# Nanobody variants against a UPF0033 domain-containing protein

The target is a UPF0033 domain-containing protein from Gammaproteobacteria.

Target sequence: MKIDAIGLICPEPIMLLHKAIHESDSGQIIELIATDPAAKKDVEKFCEFLCHQLISFEKKDDQLIFRIKKK

Starting nanobody, numbered sequentially along the chain: QVQLQESGGGLVQAGGSLRLTCALSERSSNILALGWFRQPPGKEREFVASLAEILGIKHYTDSVKGRFTISRDNAENTLYLQMNSLKTEDTAVYYCAAGQLVRGRRPYIETYWGQGTQVTVSS

The predicted pose of the binder on its target:
């Protein structure tokens, strides 16, 4: 599942991620694309607090690309 | 900035129960999630349970599912962790935590922690 959060600012990218995680099954991988500089720290805190795994983080140009595994 | 104060820890025999309480200071506006973490002796702090405020969704680590219940009291601004069927491996310092949105020109999410309360489960 892919989430387009380009142009969205905190807390909106996290709200989209939370909804997608809630609608997913354990072990599923969600890809989030964001442009808000705060998104890296916000996603890290989200995964810690809601017991999900941040598998990878990649920065391409101005886009932050996250892959999260629902635990 | 929200402040958190845990209480309710103590010594209990295996199979027993405890209820942890976390009092939040003042109105806790912009709280996105509340949670309980624990640090067992000689180990790193680990996730126990969380409550996401917006959707009301609860998460539990596998080892406490069916035994622990996270809940909150809206009127008292208090978070609880009801711990039943306690095991010796539940022995740890338990921390209350909050994820709070810090508004401003560049909003971000910050985590705030309580001081911890000791739970010791004897066999």

All structures and binding effects here come from computation, not from measurement.

## CDR1, CDR2 and the target's helices

The first variant carries L32V and I54E. The binder's Leu32 grazes target Pro11 and Met15, and its Ile54 rests against Met15. There is reason to expect that the pair makes binding weaker, so the starting design remains the running best. No reliable bound arrangement emerges. A charged glutamate may be a poor neighbor for methionine, though the two swaps cannot be separated.

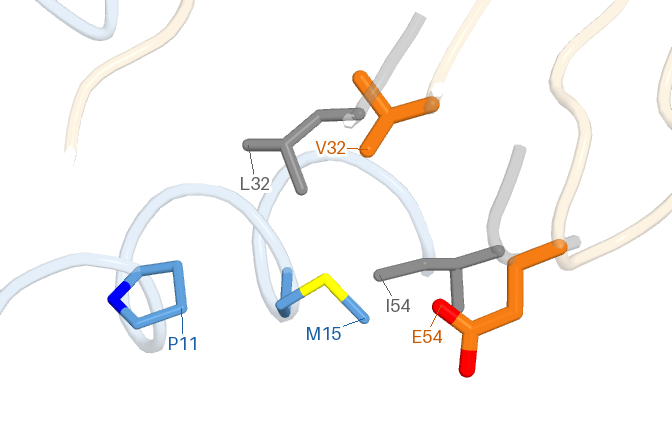
I54E and L32V near target Pro11 and Met15, with old side chains gray, new ones orange and target residues blue. In every panel, a dashed line is a polar contact in that particular model; a bond that most other predictions lack is treated as absent in the text.

Next come A52S, K58T and G99S. In the binder, Ala52 brushes target His18 and Leu50, Lys58 has no lasting contact, and Gly99 just reaches target Phe49. The change seems to do essentially nothing for predicted binding and is not kept. Ser52 hydrogen-bonds to His18, Ser99 leans on Phe49, and Thr58 stays uninvolved. Burying a hydroxyl means stripping away its water, which may offset the new contacts.

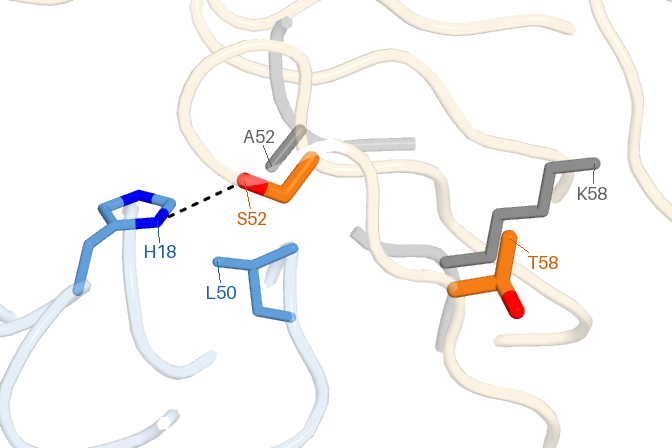
A52S and K58T with target His18 and Leu50.

A33Y and E53V replace an alanine that lies against target Phe49 and a glutamate with no steady partner. Introducing them increases the binder's predicted affinity, and this variant becomes the running best. Tyr33 reaches target His18, Phe46, Phe49 and Leu50, while Val53 stays out of contact. The ring plausibly fills a largely aromatic hollow that alanine leaves open, although neither swap is tried alone.

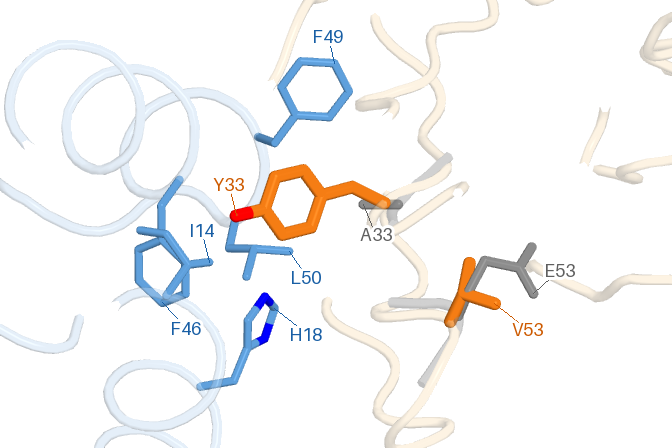
A33Y and E53V with target His18, Phe46, Phe49 and Leu50.

## CDR3 and the neighboring loops

A52N enlarges the alanine that skims target His18, and E110Q neutralizes a glutamate salt-bridged to target Lys45. Honestly, this variant looks like a large step backward in the predictions, and it is dropped. Its position on the target is uncertain. Glutamine can hydrogen-bond but cannot pair charges with lysine, which is one possible cause.

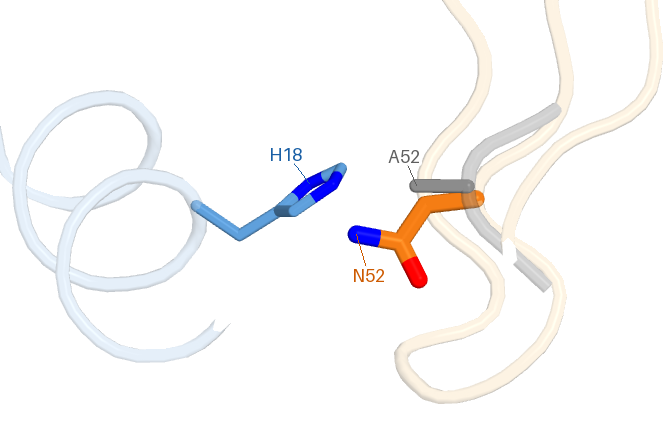
A52N beside target His18.

L32S is paired with I109V. The binder's Leu32 lies at the fringe of target Pro11 and Met15. Its Ile109 sits against target Cys10, Ile14 and Asp42, with backbone hydrogen bonds to Asp42 and Lys45. In terms of predicted binding, the pair falls far behind the running best. No dependable complex is modelled. Both swaps remove nonpolar bulk, and Leu32 may support CDR1 more than its light contacts suggest.

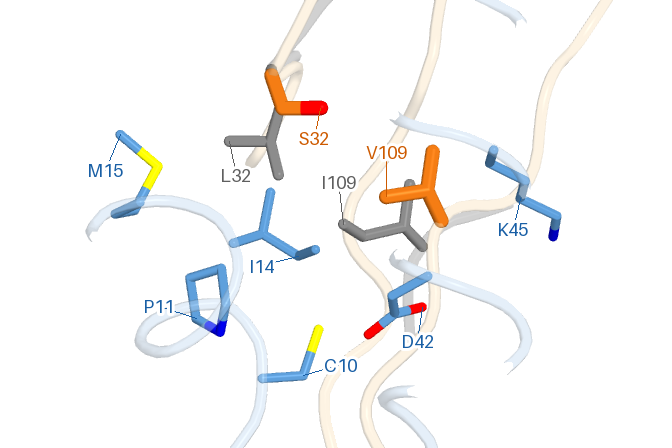
I109V and L32S with target Cys10, Pro11, Ile14, Met15 and Asp42.

L32Y and L101F put rings in place of two binder leucines: Leu32, glancing off target Pro11 and Met15, and Leu101, resting on Pro11. This form is predicted to grip the target far less tightly and is set aside. It finds no convincing placement, perhaps because one or both rigid rings fit poorly around the proline.

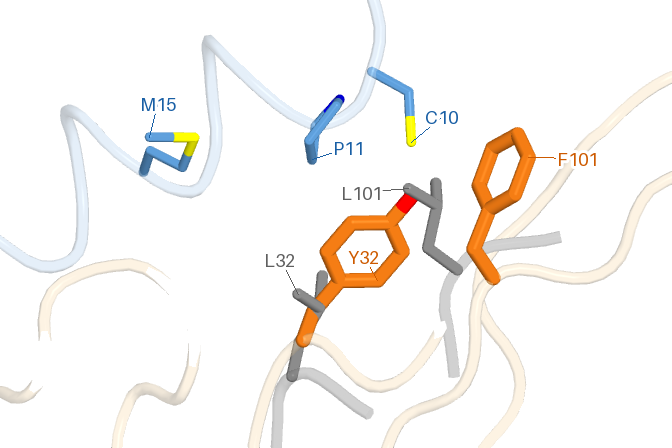
L101F and L32Y with target Cys10, Pro11 and Met15.

L32I now joins A52N and E110Q. The old residues lightly touch target Pro11 and Met15 (Leu32), skim His18 (Ala52) and pair with Lys45 (Glu110). There is reason to expect much weaker binding, so the running best stands. The binding geometry is unresolved. Since A52N and E110Q already fare badly together, this says little about isoleucine at position 32.

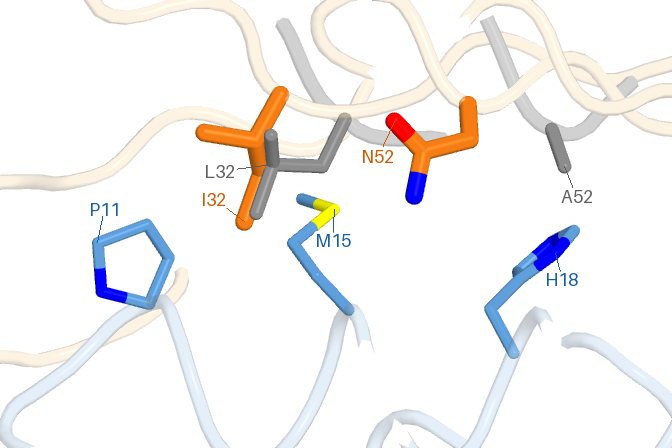
A52N and L32I with target Pro11, Met15 and His18.

## Around target Phe49 and Ile14

Y33R replaces the ring nestled among target His18, Phe46, Phe49 and Leu50, while S50G removes a serine that hydrogen-bonds to the Phe49 backbone. The change seems to hurt predicted binding badly and is discarded. No credible complex results. Arginine would bring charge into a mostly nonpolar hollow, and glycine has no hydroxyl to offer, so either could contribute.

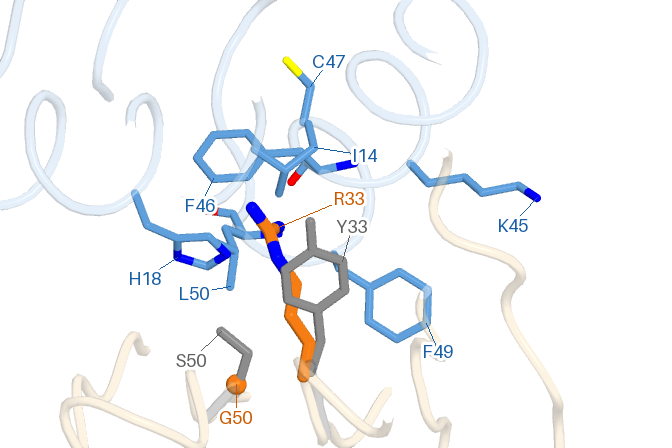
Y33R and S50G with target His18, Phe46, Phe49 and Leu50.

L55F alters a binder leucine lying on target His18, and I109E alters the isoleucine against target Cys10, Ile14 and Asp42. Introducing them sharply decreases predicted affinity, and neither is kept. The modelled placement is unreliable. Glutamate next to Asp42 would bring like charges together, a plausible penalty, while the effect of Phe55 remains unknown.

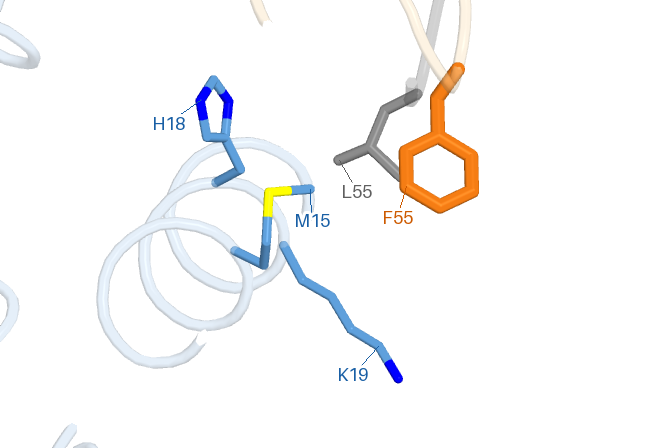
L55F with target Met15, His18 and Lys19.

S50A and I109T revisit the binder's hydrogen bond to the target Phe49 backbone and its contact with Cys10, Ile14 and Asp42. Honestly, the computed result looks like a major setback, leaving the running best unchanged. With no trustworthy complex to inspect, the likely costs are Ser50's lost hydroxyl, a more polar side chain near Ile14, or both.

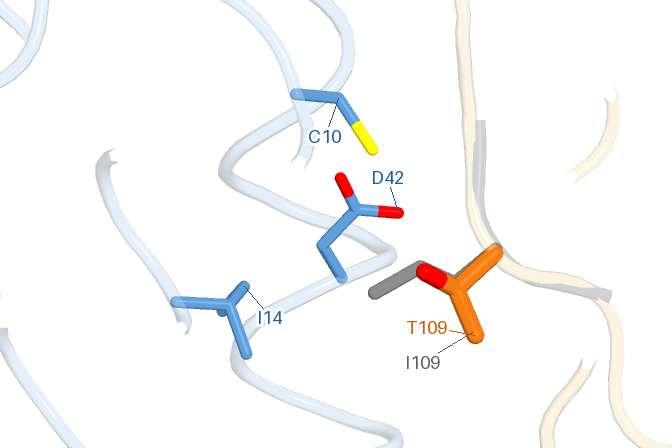
I109T with target Cys10, Ile14 and Asp42.

L32N and S50G change the leucine bordering target Pro11 and Met15 and the serine bonded to the target Phe49 backbone. In terms of predicted binding, this is a long step down from the running best. The binder has no well-defined position. Every variant lacking Ser50 fares poorly, suggesting that its hydrogen bond matters, but each also carries another swap.

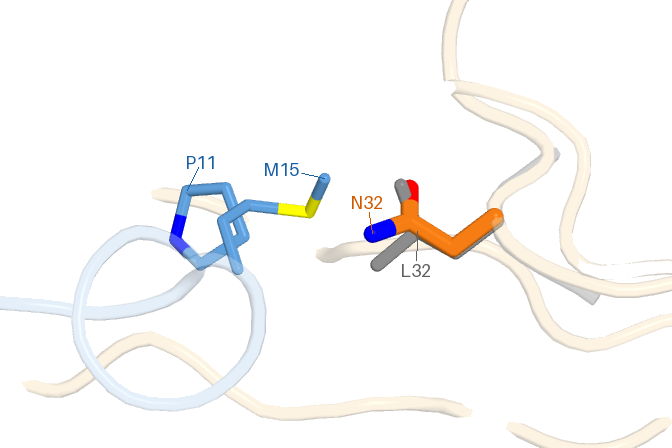
L32N near target Pro11 and Met15.

## The target's His18 face and its surroundings

Y33R, L55F and I109V come together. The binder's Tyr33 occupies the hollow by target Phe46 and Phe49, Leu55 meets His18, and Ile109 meets Cys10, Ile14 and Asp42. This form is expected to hold the target much less tightly and is not adopted. No clear docking emerges. Losing the tyrosine ring is a reasonable suspect, though the other swaps cloud the reading.

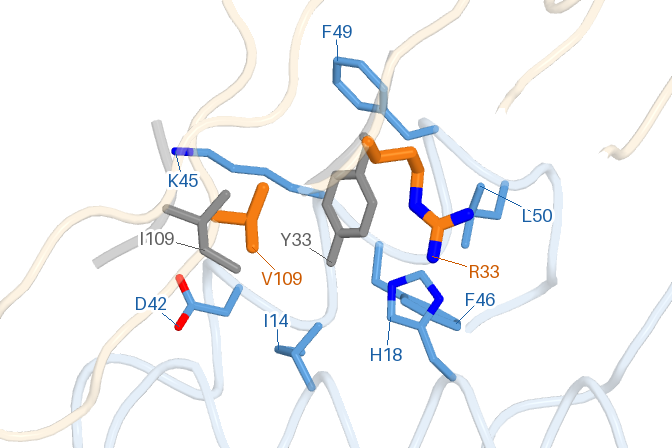
Y33R and I109V with target Ile14, His18, Asp42, Phe46 and Phe49.

Y33R is then combined with I57D and E110D. Besides the ring by target Phe49, these replace an isoleucine on target His22 and the glutamate paired with target Lys45. There is reason to expect far weaker binding, and the running best holds. The complex is again uncertain. Charges replace two largely nonpolar side chains, and the shorter Asp110 may struggle to reach the lysine.

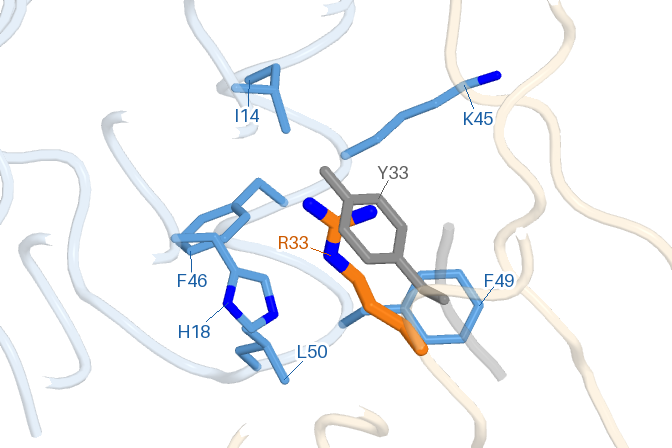
Y33R with target His18, Phe46, Phe49 and Leu50.

Y33H, L101I and Y108G follow. In the binder, Tyr33 fills the hollow by target Phe49, Leu101 lies on Pro11, and Tyr108 grazes Cys10, Ala38 and Asp42. The change seems very harmful to predicted binding and is dropped. No firm bound structure is obtained. Histidine may fill the hollow less well, and glycine may loosen CDR3.

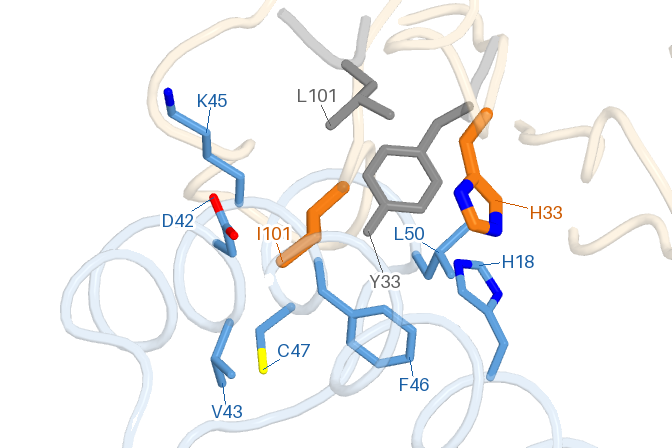
Y33H and L101I with target His18, Asp42, Phe46 and Leu50.

A52N returns with G99A and R106S. The binder's Ala52 only brushes target His18, Gly99 only brushes target Phe49, and Arg106 has no stable partner. Introducing the trio greatly increases predicted affinity, making a new running best. Asn52 settles against target Leu50 and Ala99 against Phe49, while Ser106 stays free.

Elsewhere, binder Tyr33 gains a hydrogen bond to His18, Ile54 reaches His18, and Asp62 forms a salt bridge with target Lys71. Binder Leu55 leaves His18, Ile57 eases off His22, and Ile109 loses its backbone bond to Lys45. The gain may reflect a snugger seating overall, with no single swap isolated. Asn52 can evidently be accommodated, which casts suspicion on E110Q in the earlier pairings.

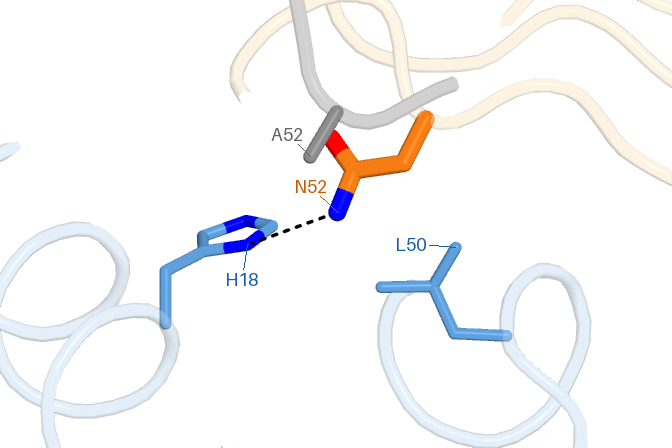
A52N with target His18 and Leu50.

## The interface rim and CDR3

L55N changes a binder leucine that now rests on target His22, and V102I changes a valine with no regular contact. Honestly, this variant looks like a predicted improvement, and it takes over as the running best. Neither new residue touches the target consistently, so their contacts do not explain the gain.

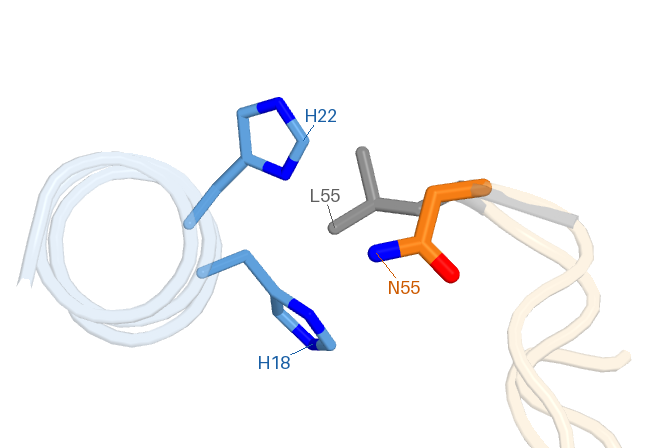
L55N with target His18 and His22.

I57K and I109V are tried on this background. The binder's Ile57 just reaches target His22, while Ile109 contacts target Cys10, Ile14, Asp42 and Lys45. In terms of predicted binding, the pair is neither a gain nor a loss, and it is not carried forward. Lys57 finds no steady partner. Val109 keeps the backbone hydrogen bond to Asp42 and still touches Asp42 and Lys45, but gives up Cys10 and Ile14. Binder Asn52 also loses a hydrogen bond it had formed with His18. Valine appears tolerable here, so its earlier companions may have caused those losses, although the background differs.

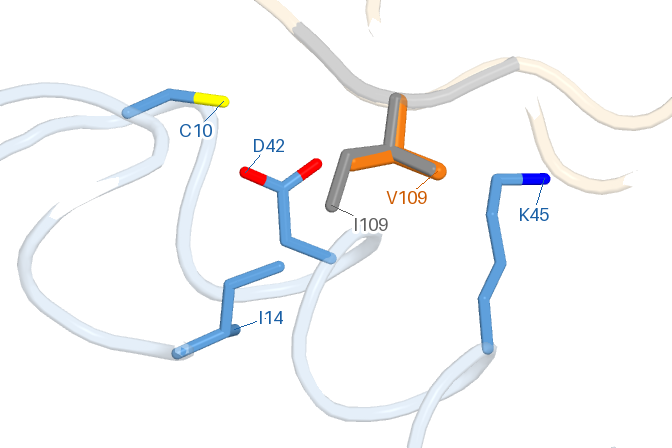
I109V with target Cys10, Ile14, Asp42 and Lys45.

K58T replaces a lysine with no lasting contact, and A99Y replaces the alanine against target Phe49. This form is predicted to grip the target much less tightly and is set aside. No reliable complex is modelled. K58T appeared earlier in a neutral variant, so crowding by Tyr99 is the likelier cause, at a site that accommodates glycine, serine and alanine.

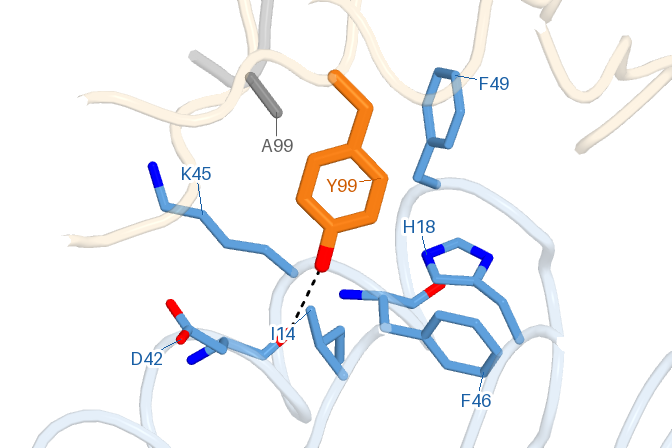
A99Y with target Ile14, His18, Phe46 and Phe49.

## The whole interface

The best design overall carries A33Y, A52N, E53V, L55N, G99A, V102I and R106S. It is predicted to bind far better than the start, with a confidently modelled interface.

Final sequence: QVQLQESGGGLVQAGGSLRLTCALSERSSNILYLGWFRQPPGKEREFVASLNVINGIKHYTDSVKGRFTISRDNAENTLYLQMNSLKTEDTAVYYCAAAQLIRGRSPYIETYWGQGTQVTVSS

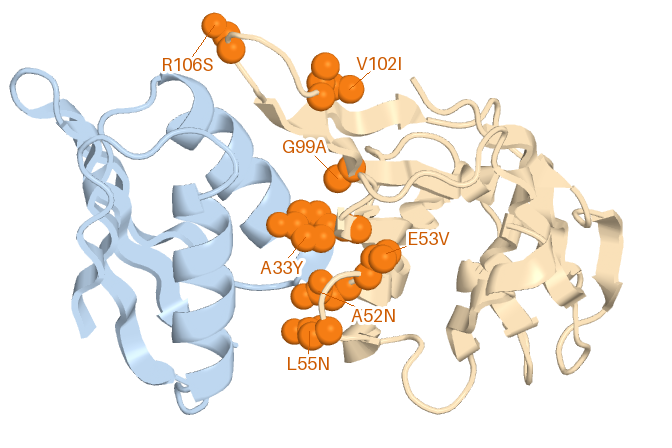
The final complex, with the target pale blue, the binder pale orange and side chains that differ from the start as orange spheres.

The predictions favor a binder that surrounds target Phe49. Tyr33 supplies a large ring that also meets His18, Phe46 and Leu50 and hydrogen-bonds to His18. Framework Phe37 and Phe47, small Ala97 and Ala99, and Thr111 complete the enclosure. Polar side chains suit sites with a partner: binder Ser50 and His59 bond to the target backbone at Phe49 and Leu50, Asn52 to His18, and Thr111 to Lys45.

Nearby, the models favor nonpolar side chains: binder Ile54 on target Met15 and His18, Leu101 on Pro11, Pro107 on Cys10, and isoleucine or valine at 109, whose backbone bonds to Asp42. Leu32 and Glu110 seem worth retaining, since every variant that changes them loses ground, even though neither is a main contact in the final model.

The predictions disfavor variants with arginine or histidine at binder position 33, a bulky ring at 99, no hydroxyl at 50, glutamate at 54, or glutamate or threonine at 109. Each of these swaps came with others, so the cautions are inferences.